Designing a nanobody against a DUF3168 domain-containing protein

The nanobody covers a surface of helices, a short strand and neighboring loops on its target, a DUF3168 domain-containing protein from Rhodobacterales. Its CDR2 loop lies mainly against the helices, while CDR3 runs along the strand. All structures here are computed rather than measured, so read every effect on binding as a prediction.

Target sequence: MLGIKGYIMSLTAGQQAMIARIINMPGRPNLVLPAGPAADCPRYVVQEAGGAQRTVGLDGHTDSTPEIIVRVETNTKYSVENAELVAALVALFRPGDRFDGVTIIDAPLPRPALPTTRGIYAVPIRIRGQYSF

Starting nanobody: QVQLVESGGGLVQAGGSLRLSCAASGSTSNILIMGWYRQAPGKQREVVATSWITGLIIYADSVKGRFTISRDNDKNTVDLQMNNLKPEDTADYYCRAFVVSETGVVKPYWGQGTQVTVSS

Computed backbone of the complex, before any changes:
Amino acid sequence: MLGIKGYIMSLTAGQQAMIARIINMPGRPNLVLPAGPAADCPRYVVQEAGGAQRTVGLDGHTDSTPEIIVRVETNTKYSVENAELVAALVALFRPGDRFDGVTIIDAPLPRPALPTTRGIYAVPIRIRGQYSF
Amino acid sequence: QVQLVESGGGLVQAGGSLRLSCAASGSTSNILIMGWYRQAPGKQREVVATSWITGLIIYADSVKGRFTISRDNDKNTVDLQMNNLKPEDTADYYCRAFVVSETGVVKPYWGQGTQVTVSS
């Protein structure tokens, strides 16, 4: 089982830059890293993405295409709020944005809402960039 | 549950140097990010430099090459070495920490700040 420290140490530089951008987002909801639910809605929940890259060539670079998935979670009665929080996250990562070695090429991709469970309305959003070291 | 105490501010002439220090106490086992923010009179608070527990360091463009952040994870301290200071660096400097709970929730903490004045 990967604890919170193990998750943090598994993050690539590009993933850390993306998470830091969300951490510093003005007016953001609660932010939760993967360790289990504990915060009240509304919240951004970072999922473990398949972008845990560890490629090291002999002279090469690692993690040139970092990706995170963030679930935007609200109570079901606040689904309009969810759309606004999704829009805010999309606006934070617009194509052409450059920060901390990351360049956003494609706009973040919201996915269909997950089945409602235990009163939580959840929309996953994929955020992907290029990392130039 | 985390307390941050800054030190090292003061008055310095343009071109001079200062070193700021911040010590974290309390529930310090999972401090994800420690860093420095500043607020000039009449301006919004802005990030200056941050250091992740992983070793990742991020600087604001305005301070790159002049400021150096360093972090001691064993002592839970973060220092900011400020060289070639300019009058526009005059501000209240605040230490900030982001702590991650065992359940993954990210919680911010601020220090009370230390004043830096750069005279021309």

Each mutant is made from the parent sequence, meaning the best design so far, and compared with it.

What does R96K, in the binder's CDR3, do? Computed binding goes down, and R96 stays. Arginine only grazes target N24, and with lysine the complex cannot be modeled reliably. Both side chains are positive, so charge alone seems insufficient here.

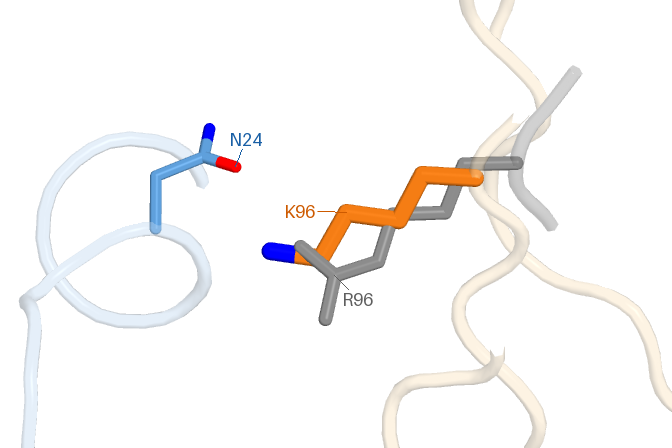
R96K beside target N24, with the old side chain in gray, the new one in orange and target residues in blue. The close-ups each come from a single predicted structure, whose polar contacts are dashed; the description keeps to bonds found in a majority of the models.

How does N30D in CDR1 fare? It is inferior by the score and is dropped. Binder N30 brushes target K5, so a negative aspartate might seem a natural partner, but the mutant has no dependable placement to support that pairing.

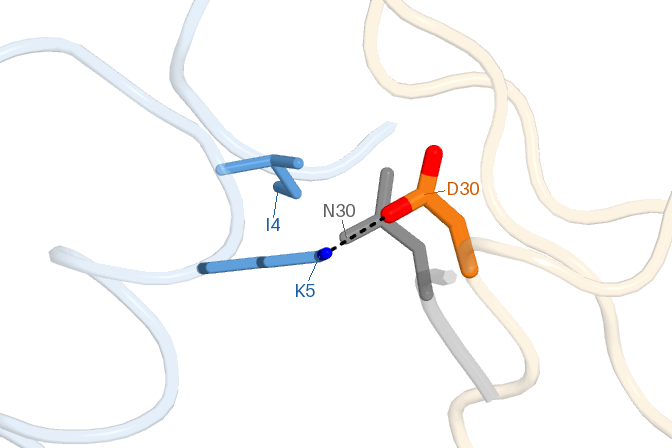
N30D with target I4 and K5.

What follows from V106G in CDR3? The result is a large predicted loss, so valine remains. Binder V106 rests against target L31 and L33 and shares a backbone hydrogen bond with L31. With glycine, the binding arrangement is uncertain. Removing the side chain probably sacrifices hydrophobic packing and loosens the paired backbone.

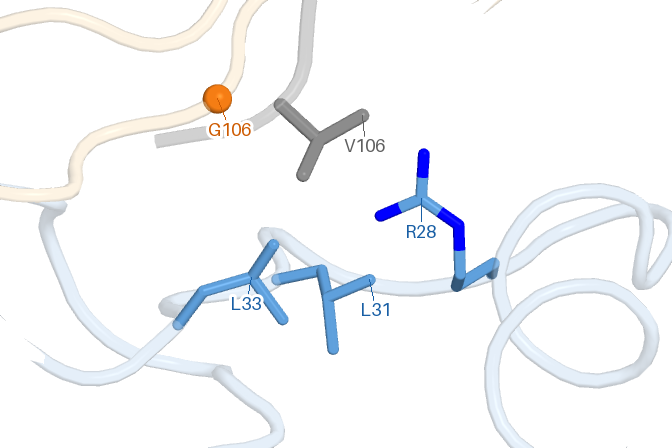
V106G with target R28, L31 and L33.

Does I53F in CDR2 help or hurt? It is predicted to diminish binding sharply and is discarded. Isoleucine makes only glancing contact with target I8, and the mutant cannot be positioned with confidence. The ring may be too bulky, though that light contact does not explain the size of the loss.

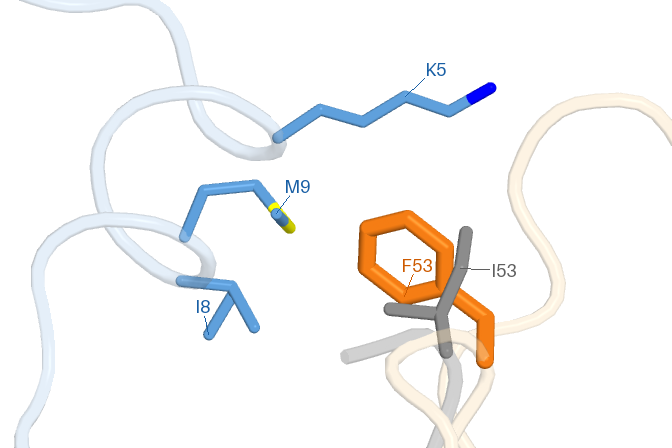
I53F with target K5, I8 and M9.

What about V105T in CDR3? Computed binding falls steeply, and the parent sequence stands. Valine sits against target A38 and A39, whereas the threonine mutant yields no trustworthy complex. The two side chains have similar shapes, suggesting that a hydroxyl is poorly suited to this nonpolar spot.

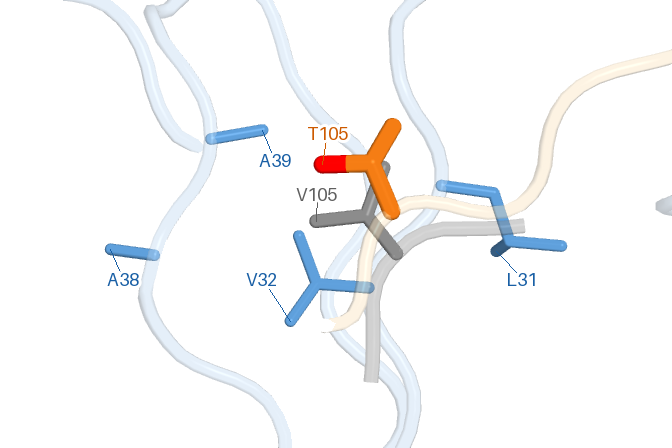
V105T with target L31, V32, A38 and A39.

How does I33S in CDR1 compare? It is far inferior by the score and is set aside. Binder I33 only skims target I23, and the serine mutant's placement is unresolved. That contact explains little, but isoleucine might support the nanobody's own loops in a way that small, polar serine cannot.

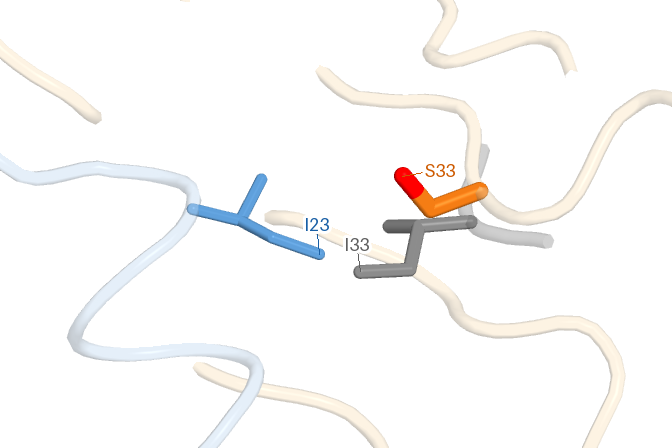
I33S with target I23.

What happens with I58Y in CDR2? It brings a predicted loss and is not kept. Isoleucine lies against D100 in a target loop. Tyrosine could in principle donate a hydrogen bond there, but no reliable arrangement emerges, perhaps because its rigid ring fits poorly.

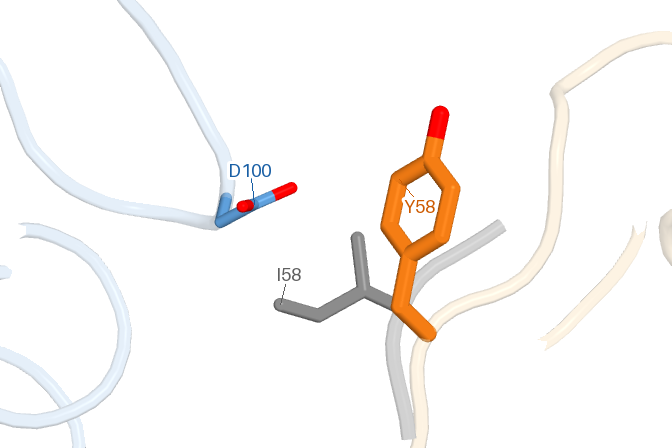
I58Y with target D100.

What does I58L do at the same position? Computed binding is about level, so I58 remains. Leucine leans on target D100 just as isoleucine does, consistent with an exchange between hydrophobic side chains of equal size.

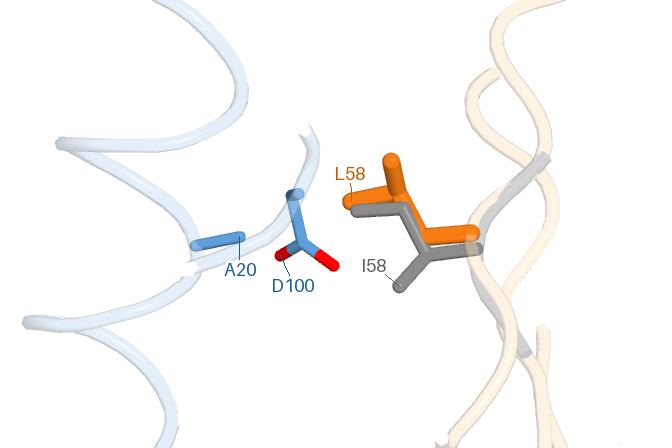
I58L with target A20 and D100.

Where does L56W in CDR2 lead? It is predicted to boost binding, and this mutant becomes the parent sequence. Leucine contacts target A13 and Q16, while tryptophan meets Q16, A17 and D100. Its broad ring probably helps by spanning the helix surface and the adjacent loop.

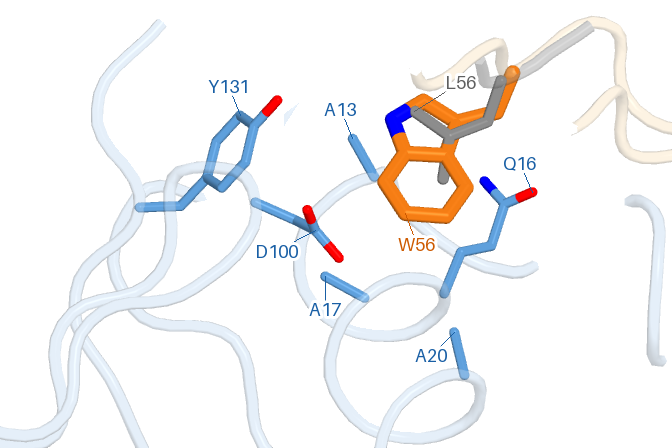
L56W with target A13, Q16, A17, A20, D100 and Y131.

Does T103Q in CDR3 make a difference? Predicted binding is essentially unchanged, and threonine stays. In this parent sequence, binder T103 lightly touches target V32, L33, A35, G36 and P37. Glutamine brushes the same stretch apart from L33, and neither side chain makes a firm contact.

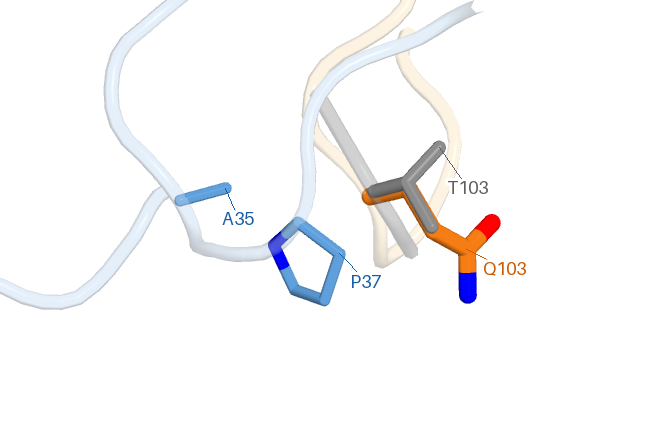
T103Q with target A35 and P37.

How does I58Q in CDR2 turn out? It gives a predicted gain and joins L56W in the parent sequence. Glutamine preserves isoleucine's packing against target D100 and adds a hydrogen bond to it. A flexible donor plausibly suits this acidic residue better than isoleucine, leucine or bulky tyrosine, although the latter two were tried without W56. Elsewhere, binder Y37 gains packing against target N24 and binder W56 against target A20, while binder V106 loses its contact with target I23.

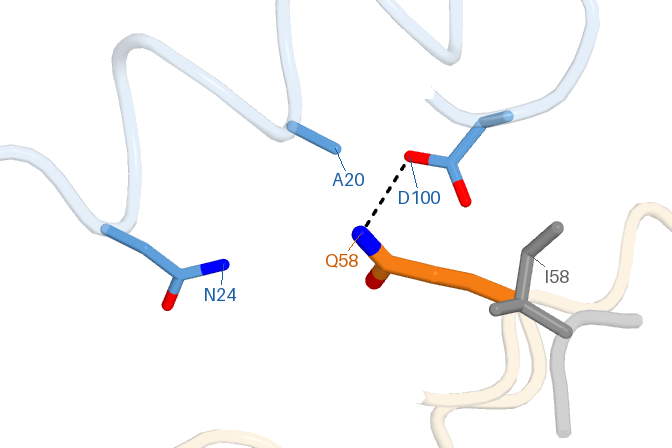
I58Q with target A20, N24 and D100.

What does T103Q do in the L56W/I58Q parent sequence? Computed binding goes up, and the change is carried forward. Threonine again only grazes the target's strand and loop, but glutamine now settles against target A38. Its longer reach may account for the gain, and the same change can evidently fare differently in a different background.

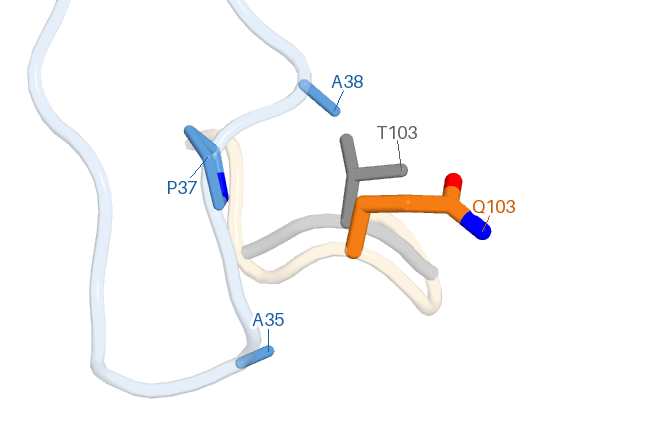
T103Q with target A35, P37 and A38.

What is the effect of V106T in CDR3? The mutant is inferior by the score, so V106 is retained. Valine's packing against target L31 and L33 and its backbone bond to L31 give way to no stable contact, and the nanobody shifts. Binder V100 loses its packing against target L33, binder G104 loses its backbone bond to that residue, and binder L32 moves from target I8 to I4. Together with the glycine result, this suggests that a hydrophobic side chain here holds CDR3 along the strand.

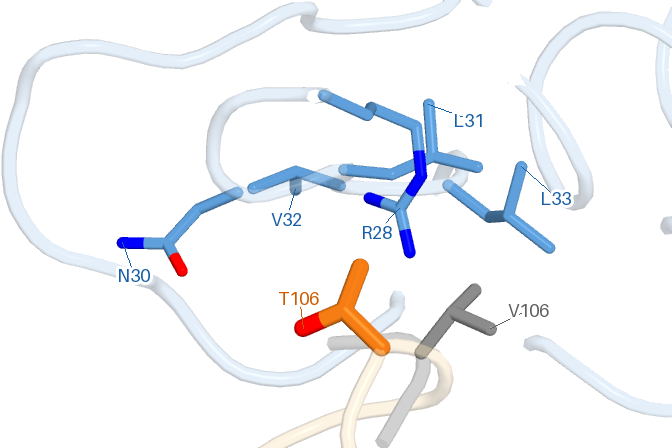
V106T with target R28, N30, L31, V32 and L33.

Which way does T54I in CDR2 go? It causes a large predicted loss and is rejected. Threonine nestles among target I8, M9 and Q16 and hydrogen-bonds to Q16, while the isoleucine mutant has no convincing fit. Losing the hydroxyl, adding bulk, or both may be responsible.

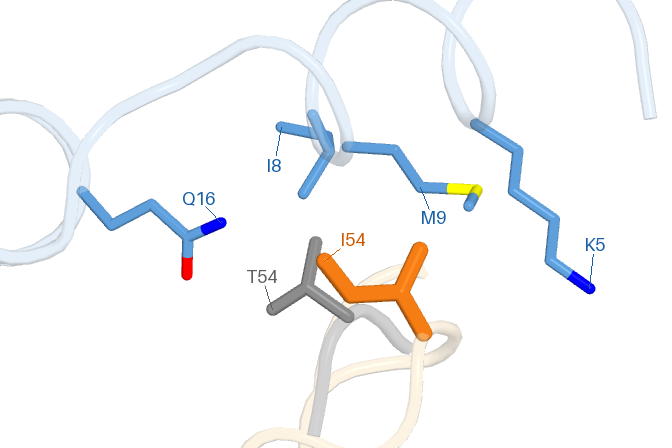
T54I with target K5, I8, M9 and Q16.

What comes of G104A in CDR3? The mutant is superior by the score and becomes the parent sequence. Alanine keeps glycine's backbone hydrogen bond with target L33 and adds packing against target I4 and L33. Binder V105 also gains contact with target N30. The new methyl group likely fills a small hydrophobic space and may steady the loop.

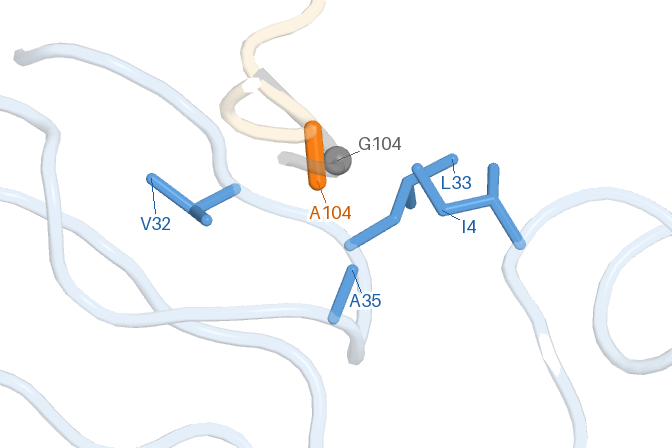
G104A with target I4, V32, L33 and A35.

The best design overall is L56W/I58Q/T103Q/G104A. Its predicted binding is far better than that of the starting nanobody, and its interface is modeled with confidence.

Final nanobody: QVQLVESGGGLVQAGGSLRLSCAASGSTSNILIMGWYRQAPGKQREVVATSWITGWIQYADSVKGRFTISRDNDKNTVDLQMNNLKPEDTADYYCRAFVVSEQAVVKPYWGQGTQVTVSS

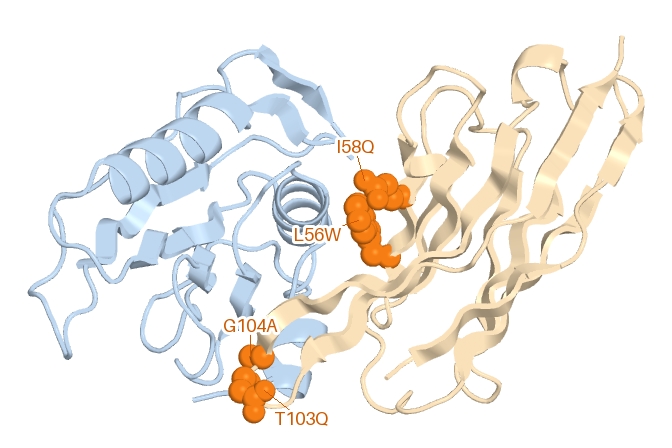
The final complex, with the target in pale blue, the binder in pale orange and the side chains that differ from the start as orange spheres.

Along the target's strand, the predictions favor backbone pairing supported by nonpolar side chains. Binder A104 and V106 hydrogen-bond to target L33 and L31 respectively, binder V100 adds packing against L33, and valine is preferred to threonine at binder position 105. Glutamine at 103 is a less certain preference, since its benefit depends on the background and its packing against target A38 does not persist in the final model.

On the helices and the nearby loop, the predictions favor broad aromatic surfaces with well-placed polar groups. Binder W52 and W56 cover the helix around target Q16 and A20, binder F98 meets target I23, and binder L32 meets target I8. Binder T54, Y37 and Q58 supply hydrogen bonds to target Q16, N24 and D100, respectively.

The predictions argue against glycine or threonine at binder position 106, isoleucine at 54, phenylalanine at 53 and tyrosine at 58. They also favor keeping binder N30, I33 and R96 over the replacements tried, so a residue that hardly touches this target is not necessarily free to change.